# Mutating an antibody Fv against a GRAM domain-containing protein

The target is a GRAM domain-containing protein from Streptosporangiaceae, possibly a single domain of it: MDEQELAKIFRDTDLVPAPGESVLHKGVANLWAGPEAVGGRLWLTSRVLVFRSHAVNVQTGVWAWPLEEIVSTAPVNTLGIVPNGLEVVLRNGERVRFVVRKRRAWMQAIQHANG

The starting Fv, with heavy (H:) and light (L:) chains each numbered sequentially: VH: QVKLQQSGAEFVKAGASVKLSCKTSGYTSTFLIIHWVKQSPGQGLEWIGEIYTAFGETNYNQKFKGKATLTVDKSSSTAYMHLNSLTSEDSAVYYCTSRDGKDASWGQGTTVTVSS VL: DIELTQSPLSLPVSLGDQASISCTSSQSLSFAVLENGLHWYLQKPGQSPKLLIYTVSNRASGVPDRFSGSGSGTDFTLKISRVEAADLGIYFCSQRVGSSVTFGGGTKLEIK

Folding the sequences together gives this model.
Amino acid sequence: MDEQELAKIFRDTDLVPAPGESVLHKGVANLWAGPEAVGGRLWLTSRVLVFRSHAVNVQTGVWAWPLEEIVSTAPVNTLGIVPNGLEVVLRNGERVRFVVRKRRAWMQAIQHANG
Amino acid sequence: QVKLQQSGAEFVKAGASVKLSCKTSGYTSTFLIIHWVKQSPGQGLEWIGEIYTAFGETNYNQKFKGKATLTVDKSSSTAYMHLNSLTSEDSAVYYCTSRDGKDASWGQGTTVTVSS
Amino acid sequence: DIELTQSPLSLPVSLGDQASISCTSSQSLSFAVLENGLHWYLQKPGQSPKLLIYTVSNRASGVPDRFSGSGSGTDFTLKISRVEAADLGIYFCSQRVGSSVTFGGGTKLEIK
Repeated sequence: MDEQELAKIFRDTDLVPAPGESVLHKGVANLWAGPEAVGGRLWLTSRVLVFRSHAVNVQTGVWAWPLEEIVSTAPVNTLGIVPNGLEVVLRNGERVRFVVRKRRAWMQAIQHANG
Repeated sequence: QVKLQQSGAEFVKAGASVKLSCKTSGYTSTFLIIHWVKQSPGQGLEWIGEIYTAFGETNYNQKFKGKATLTVDKSSSTAYMHLNSLTSEDSAVYYCTSRDGKDASWGQGTTVTVSS
Repeated sequence: DIELTQSPLSLPVSLGDQASISCTSSQSLSFAVLENGLHWYLQKPGQSPKLLIYTVSNRASGVPDRFSGSGSGTDFTLKISRVEAADLGIYFCSQRVGSSVTFGGGTKLEIK
């Protein structure tokens, strides 16, 4: 595990790498930010889920959710038929929707990180 | 807990440059984010920019691009801000501050007074 | 760029009063949780600012529970349930969005 890699993931946030923090899962993803799907990359660390956008002119470039704010995940088919949607349910009831590859692996990784 | 000690007051003529320092100590993390903030007389706080001490990467408020340059010397644990081409509008108290998620430390401030 | 508008600019109070300070962001935060949320600082006379509330509603270490923060979207509030003399000073909200950080214009809490 490399604190330098985590520092790059956390750039443009107020997060700094914690001792012992590691990257548990990562991949290309889209984030639904309102009506818009934003392309980027998603990382799961031992304490936070971070999405970084590829698009510099559409939205803020980074979003982060502490693991303690994530209560569950669920599969959600894109347009009702494409089995690549991942929904993350937050403690306040909000739902964050991603399009990912191998969504079952993401769900397992998040569940394992939350113990 | 991070402690931030800033350099002393600066009295300089318009057109000159100044380099302010912010020495860090008392922390347990290898990486910090050091922000610089301007407070003009009778005005609020203005964010100048930030530097990531691990790599020296910076982000600047657009207003201060060309005016301020942020650097860090890892061997002395000291962050610097260089202000060039000083005018009376640059007279202010300048703070460095470090935030680590849920904690924040502020330096005591450095007063810069620019005379014509 | 984000603009943060605080109101009121000056809030005269008597000791023991409740106080409420507003911060309105020009840009809504997406998905509410996070590191890039809204923070509150207090600057007492002659002192550096100190962190009071981080990420909308979390009190910084050593901050009394009479301080509370709330809000979502664009509208955020700092409340003081019973003002003490030590609470007097200028309150600033602050927000990061990506590579940019902004402070509100400040609210001066002062004695009537």

All structures and outcomes here express how a computer model sees the interface, and none comes from an experiment.

## CDR-H1, CDR-H2 and CDR-L1

Round 1 tries H:I33->E in CDR-H1, and the predicted effect is strongly negative. Isoleucine rests against target D14 and V16 (target residues carry no prefix), whereas the glutamate variant cannot be placed reliably. Losing hydrophobic packing while adding a negative charge beside D14 is the likely cause. The starting design remains the template, the best design so far.

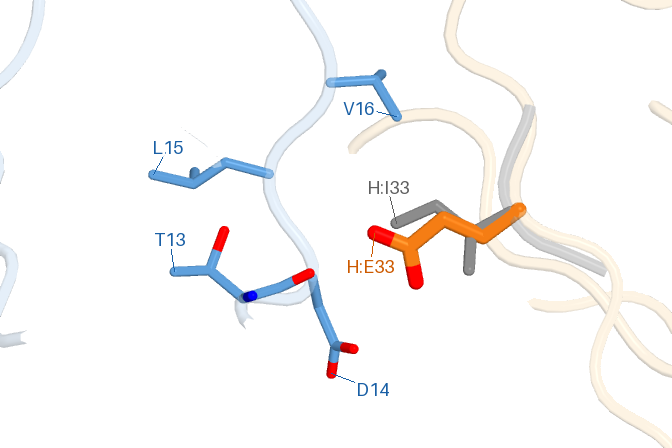
H:I33->E, overlaid on the earlier pose, with the old side chain gray, the new one orange, and target T13, D14, L15 and V16 blue. Only one of the repeated predictions is pictured each time, with dashes for its possible hydrogen bonds; the text counts only contacts that most of the models share.

Round 2 pairs H:Y52->R in CDR-H2 with L:F31->L in CDR-L1, for a positive predicted effect. Tyrosine hydrogen-bonds to the backbone of D12 and T13, arginine to that of F10, T13 and L15, and both lie against R11. Arginine's several donors suit a loop with exposed carbonyls.

Meanwhile, L:F31 packs against target L31, A33, W65 and V96, but leucine only grazes E94 and V96. H:F31 also loses Q4, and H:F55 loses K8. Neither mutation can be credited alone, and both enter the template.

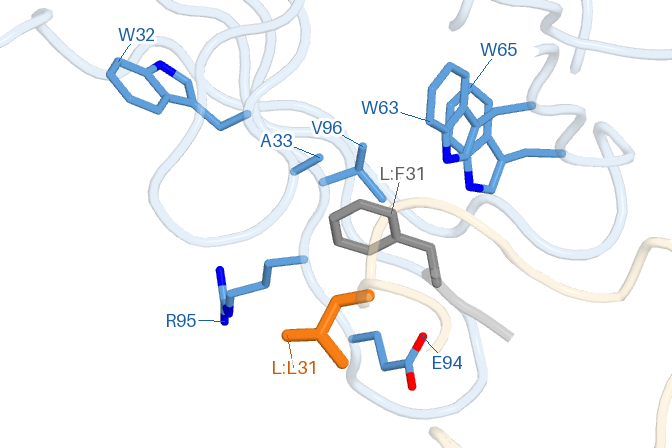
L:F31->L, with target residues including A33, W65, E94 and V96.

In round 3, L:V33->N has a negative predicted effect. Valine has no stable contact in the template, while asparagine meets W63 and hydrogen-bonds to the A64 backbone. Elsewhere, H:F31 reaches A7 and L:S30 bonds to E94, but H:R52 loses its bond to L15. The new contacts may come at the expense of the heavy chain's fit, and valine stays.

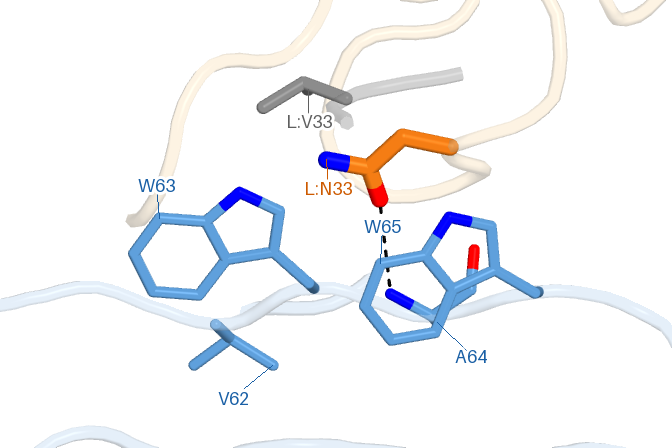
L:V33->N beside target V62, W63, A64 and W65, with the old binder overlaid on the new pose.

Round 4 makes L:E35->S, also in CDR-L1, and the predicted effect is positive. Glutamate only brushes A64, and serine lightly touches D14, W63 and A64, so packing explains little. In the starting design this glutamate lies near D14, suggesting that the benefit comes from removing a negative charge near an acidic surface. Serine joins the template.

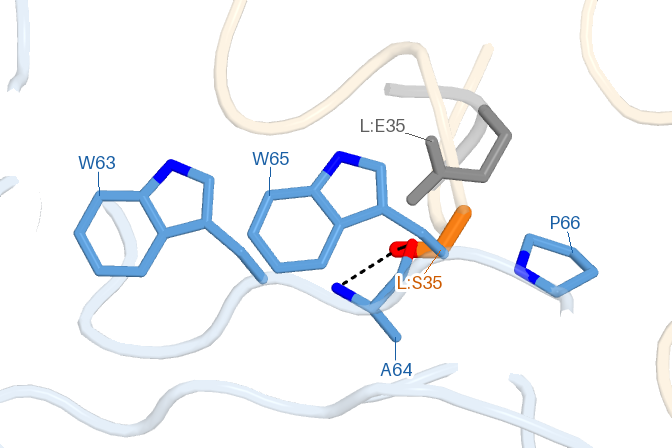
L:E35->S beside target W63, A64, W65 and P66.

## Around target R11 and D12, and the light-chain rim

The predicted effect of H:E57->D, in round 5, is negative. Either acid at this CDR-H2 position packs against R11, and H:F55 even regains K8, so the contacts offer no clear explanation. Aspartate is one methylene shorter and may meet the arginine less comfortably. The template keeps glutamate.

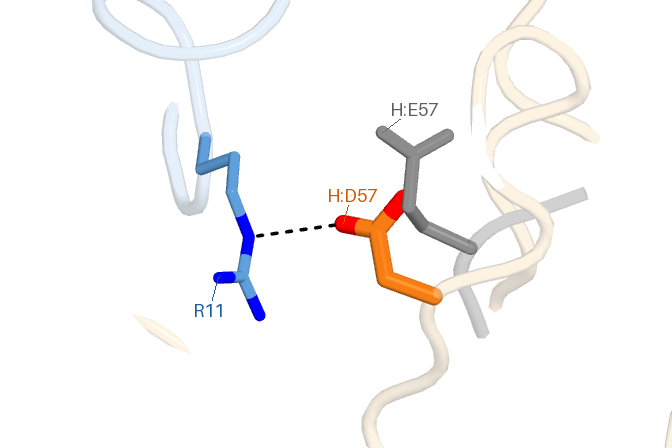
H:E57->D beside target R11.

Round 6 introduces L:G98->M in CDR-L3, with a negative predicted effect. Glycine skims D12 and T60, while methionine packs against D12 and G61. Despite the added contact, a long nonpolar side chain may crowd this spot or shield D12 from water. Glycine is retained.

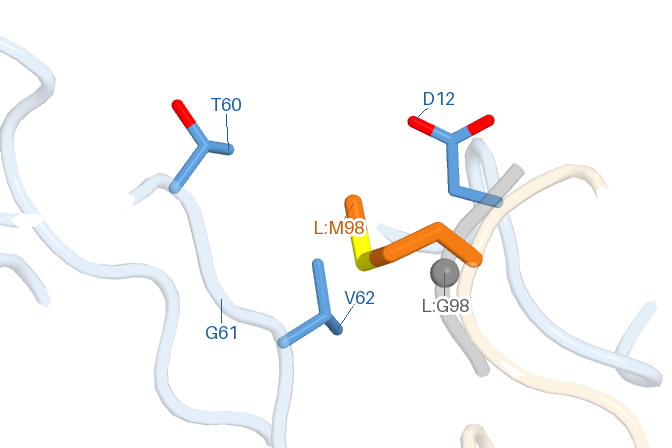
L:G98->M among target D12, T60, G61 and V62.

Round 7, L:S28->Y in CDR-L1, leaves the prediction essentially unchanged. Serine just reaches Q59, and tyrosine finds no lasting partner. The position seems too peripheral for a ring to matter, and the mutation is dropped.

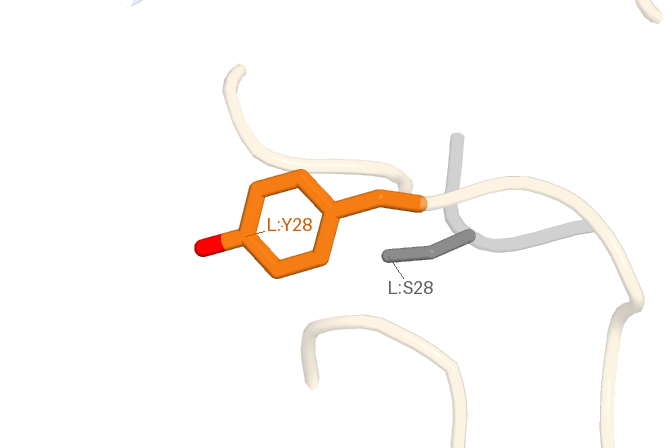
L:S28->Y, with no target residue close enough to draw.

For L:S99->F in round 8, the predicted effect is strongly negative. This CDR-L3 serine makes glancing contact with D12, and with phenylalanine the model finds no dependable arrangement of the complex. There may be no room for a rigid hydrophobic ring beside the aspartate. The template is unchanged.

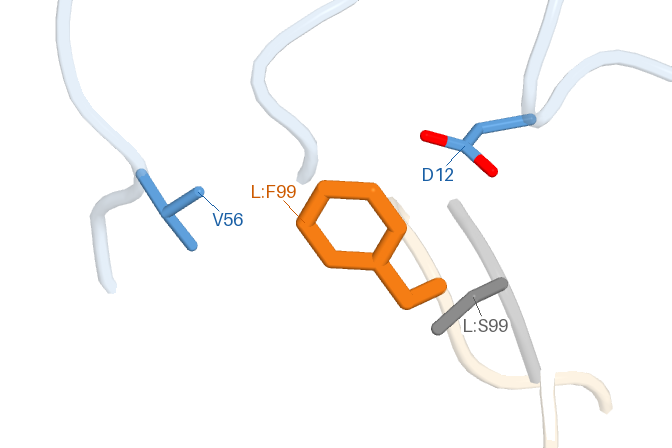
L:S99->F beside target D12 and V56.

## CDR-H3 and CDR-L3 around target D14

Round 9 tests H:G101->Y in CDR-H3, and the predicted effect is positive. Glycine has no consistent contact, but tyrosine packs against D14, L15 and P66, and its backbone hydrogen-bonds to the backbone of D14. Neighboring H:D100 now lies against V16, bonds to its backbone and forms a salt bridge with R47.

The ring plausibly covers a nonpolar patch, while replacing a flexible glycine may steady the loop and position its neighbor. The mutation is carried forward.

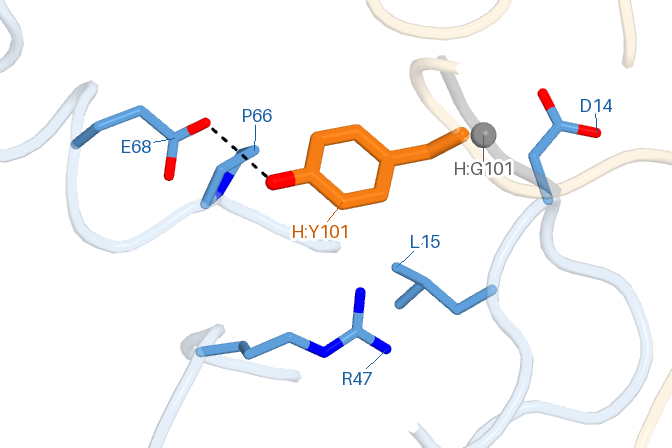
H:G101->Y among target D14, L15, R47, P66 and E68.

In round 10, L:R96->H in CDR-L3 gives a negative predicted effect. Arginine lies along D12 and T13, bonds to the T13 backbone and forms a salt bridge with D14. Histidine only packs against and hydrogen-bonds to D14.

Hydrogen bonds also disappear from H:R52 to L15, H:N59 to D12 and L:H39 to D14, while others appear from L:Y54 to E68 and from L:N58 to E69 and R91. Shorter and mostly uncharged, histidine probably holds the acidic loop less well. Arginine stays.

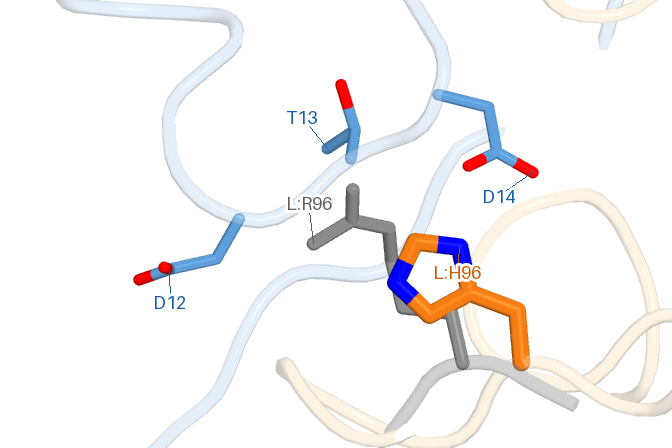
L:R96->H beside target D12, T13 and D14.

## CDR-L1 along the target's strands

Round 11 brings L:A32->S, whose predicted effect is neutral. Alanine grazes W65, and serine touches W63, A64 and W65 just as lightly. The added hydroxyl gains no hydrogen bond, and the template keeps alanine.

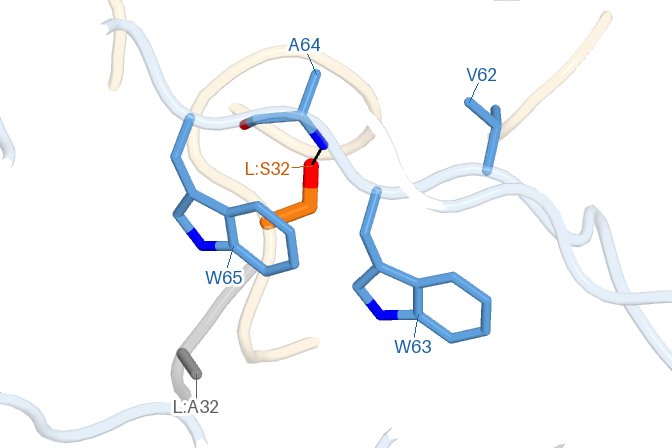
L:A32->S beside target V62, W63, A64 and W65, with the old binder overlaid on the new pose.

Round 12 combines L:A32->G with L:V33->N, and the prediction hardly moves. Glycine brushes A64 and P66 as well as the W65 that alanine touches. Where valine now skims A64 and W65, asparagine again packs against W63 and bonds to the A64 backbone. The penalty of round 3 is absent, which could reflect either the glycine or the newer template. Neither mutation is kept.

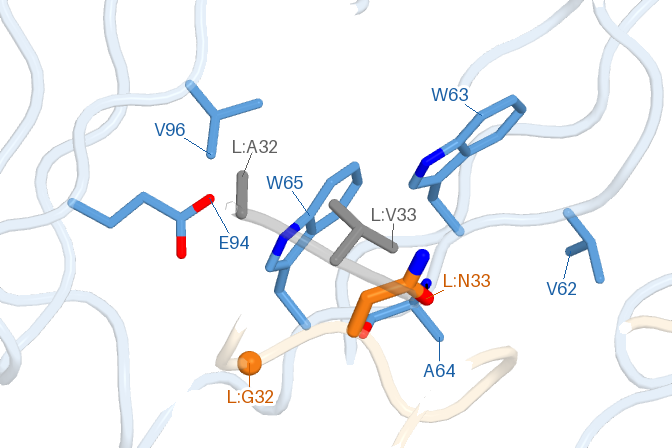
L:A32->G and L:V33->N, with target V62 through W65, E94 and V96.

With L:S30->L in round 13, the predicted effect is negligible. Serine has no settled contact, leucine only just meets E94, and L:N58 picks up a hydrogen bond to R91. Leucine probably buries too little surface to help, so serine remains.

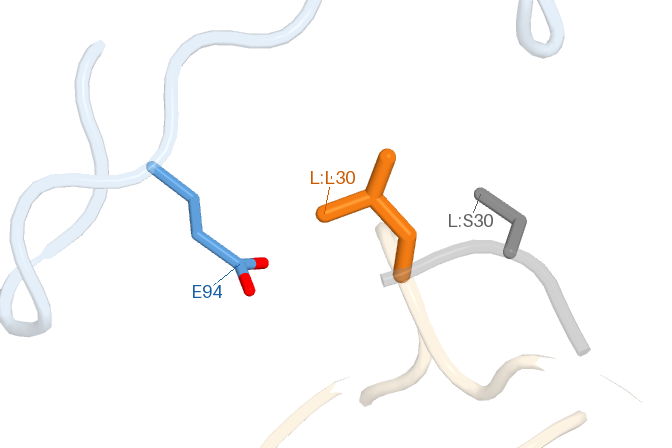
L:S30->L beside target E94.

## Heavy and light loops around the site

Round 14 joins H:I33->V and L:G98->A, with a neutral predicted effect. Valine keeps isoleucine's contact with V16 but not D14, and alanine grazes T60 in addition to glycine's D12. H:Y101 trades packing against D14 for E68, and H:S29 loses a hydrogen bond to the P17 backbone. These conservative changes appear tolerable together, unlike the earlier glutamate and methionine, but are not adopted.

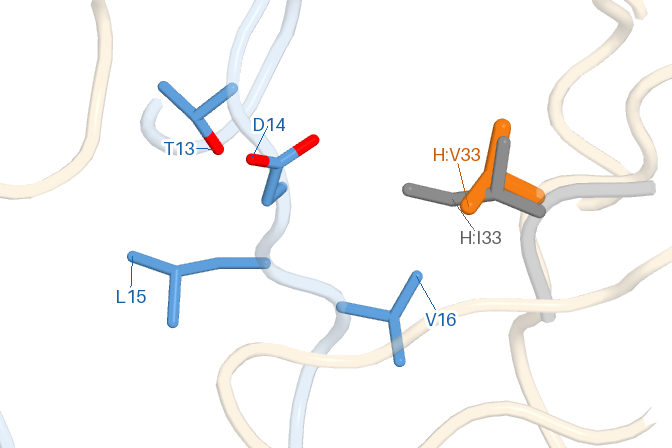
H:I33->V beside target T13, D14, L15 and V16.

Round 15 tries L:A32->G alone and yields no appreciable predicted change. Alanine's faint contact with W65 extends to W63 and A64 with glycine, and L:L31 gains a backbone hydrogen bond with W65. An extra bond along this strand again brings no advantage, and the template stands.

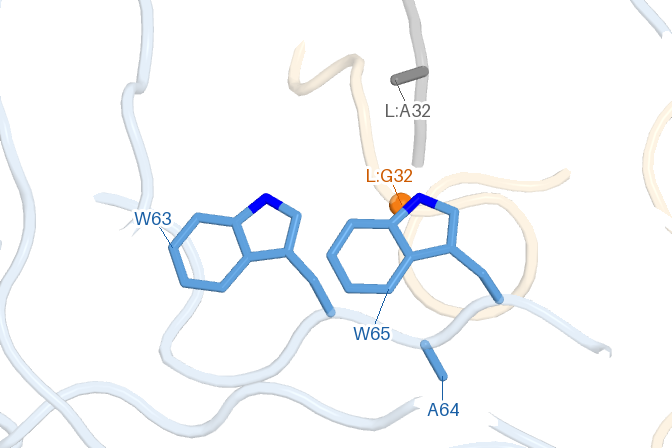
L:A32->G beside target W63, A64 and W65, with the old binder overlaid on the new pose.

In round 16, the reversion H:R52->Y is predicted to be neutral. Tyrosine still lies against R11, but bonds to the backbone of D12 instead of F10, T13 and L15. H:T30 gains packing against E3, and H:F31 against V16, which may compensate. Arginine stays, though it is dispensable in this template, a reason not to assume that it drives the gain in round 2.

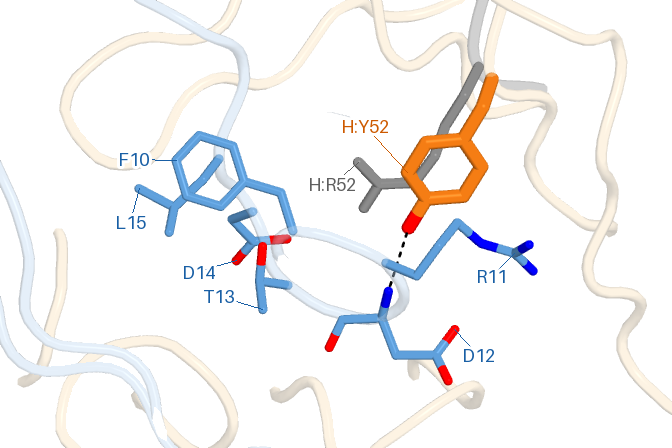
H:R52->Y beside target F10 through L15.

Round 17 makes H:E57->Q, and the predicted effect is neutral. Glutamine packs against R11 as glutamate does. Set beside the aspartate of round 5, this suggests that length matters more than charge here. Glutamate is retained.

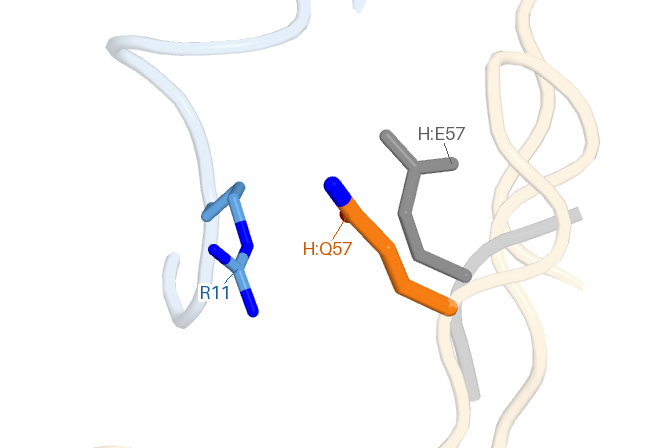
H:E57->Q beside target R11.

## The whole interface

The best design is the template from round 9, carrying H:Y52->R, H:G101->Y, L:F31->L and L:E35->S: VH: QVKLQQSGAEFVKAGASVKLSCKTSGYTSTFLIIHWVKQSPGQGLEWIGEIRTAFGETNYNQKFKGKATLTVDKSSSTAYMHLNSLTSEDSAVYYCTSRDYKDASWGQGTTVTVSS VL: DIELTQSPLSLPVSLGDQASISCTSSQSLSLAVLSNGLHWYLQKPGQSPKLLIYTVSNRASGVPDRFSGSGSGTDFTLKISRVEAADLGIYFCSQRVGSSVTFGGGTKLEIK

It is predicted to be far better than the start, with moderate confidence in its modelled interface.

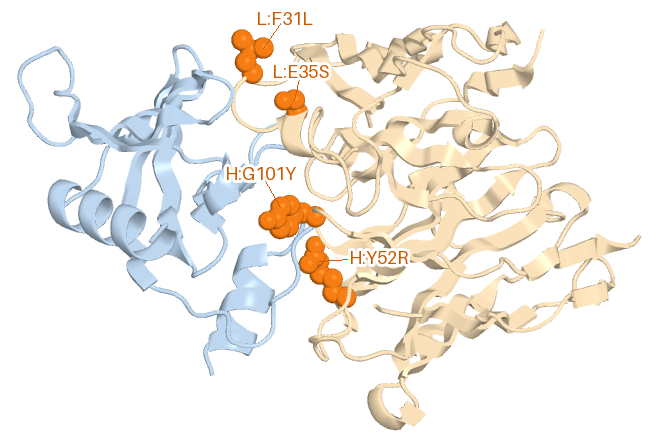
The final complex, with the target pale blue, the binder pale orange and the side chains that differ from the start as orange spheres.

The predictions favor a binder centered on the target loop from R11 to P17. Acidic D14 takes positive partners, H:R99 and L:R96, plus a hydrogen bond from L:H39, while H:N59 bonds to D12. The loop also suits a branched hydrophobic residue at H:33, arginine or tyrosine at H:52, and the reach of glutamate or glutamine at H:57. In CDR-H3, tyrosine at H:101 covers L15 and P66, flanked by salt bridges from H:D100 to R47 and H:K102 to E68.

The predictions disfavor glutamate at H:33 or L:35, aspartate at H:57, histidine at L:96, and bulky side chains at L:98 or L:99 beside D12. They give little reason to pursue extra CDR-L1 bonds to the target's strands, and favor preserving the contacts around D14.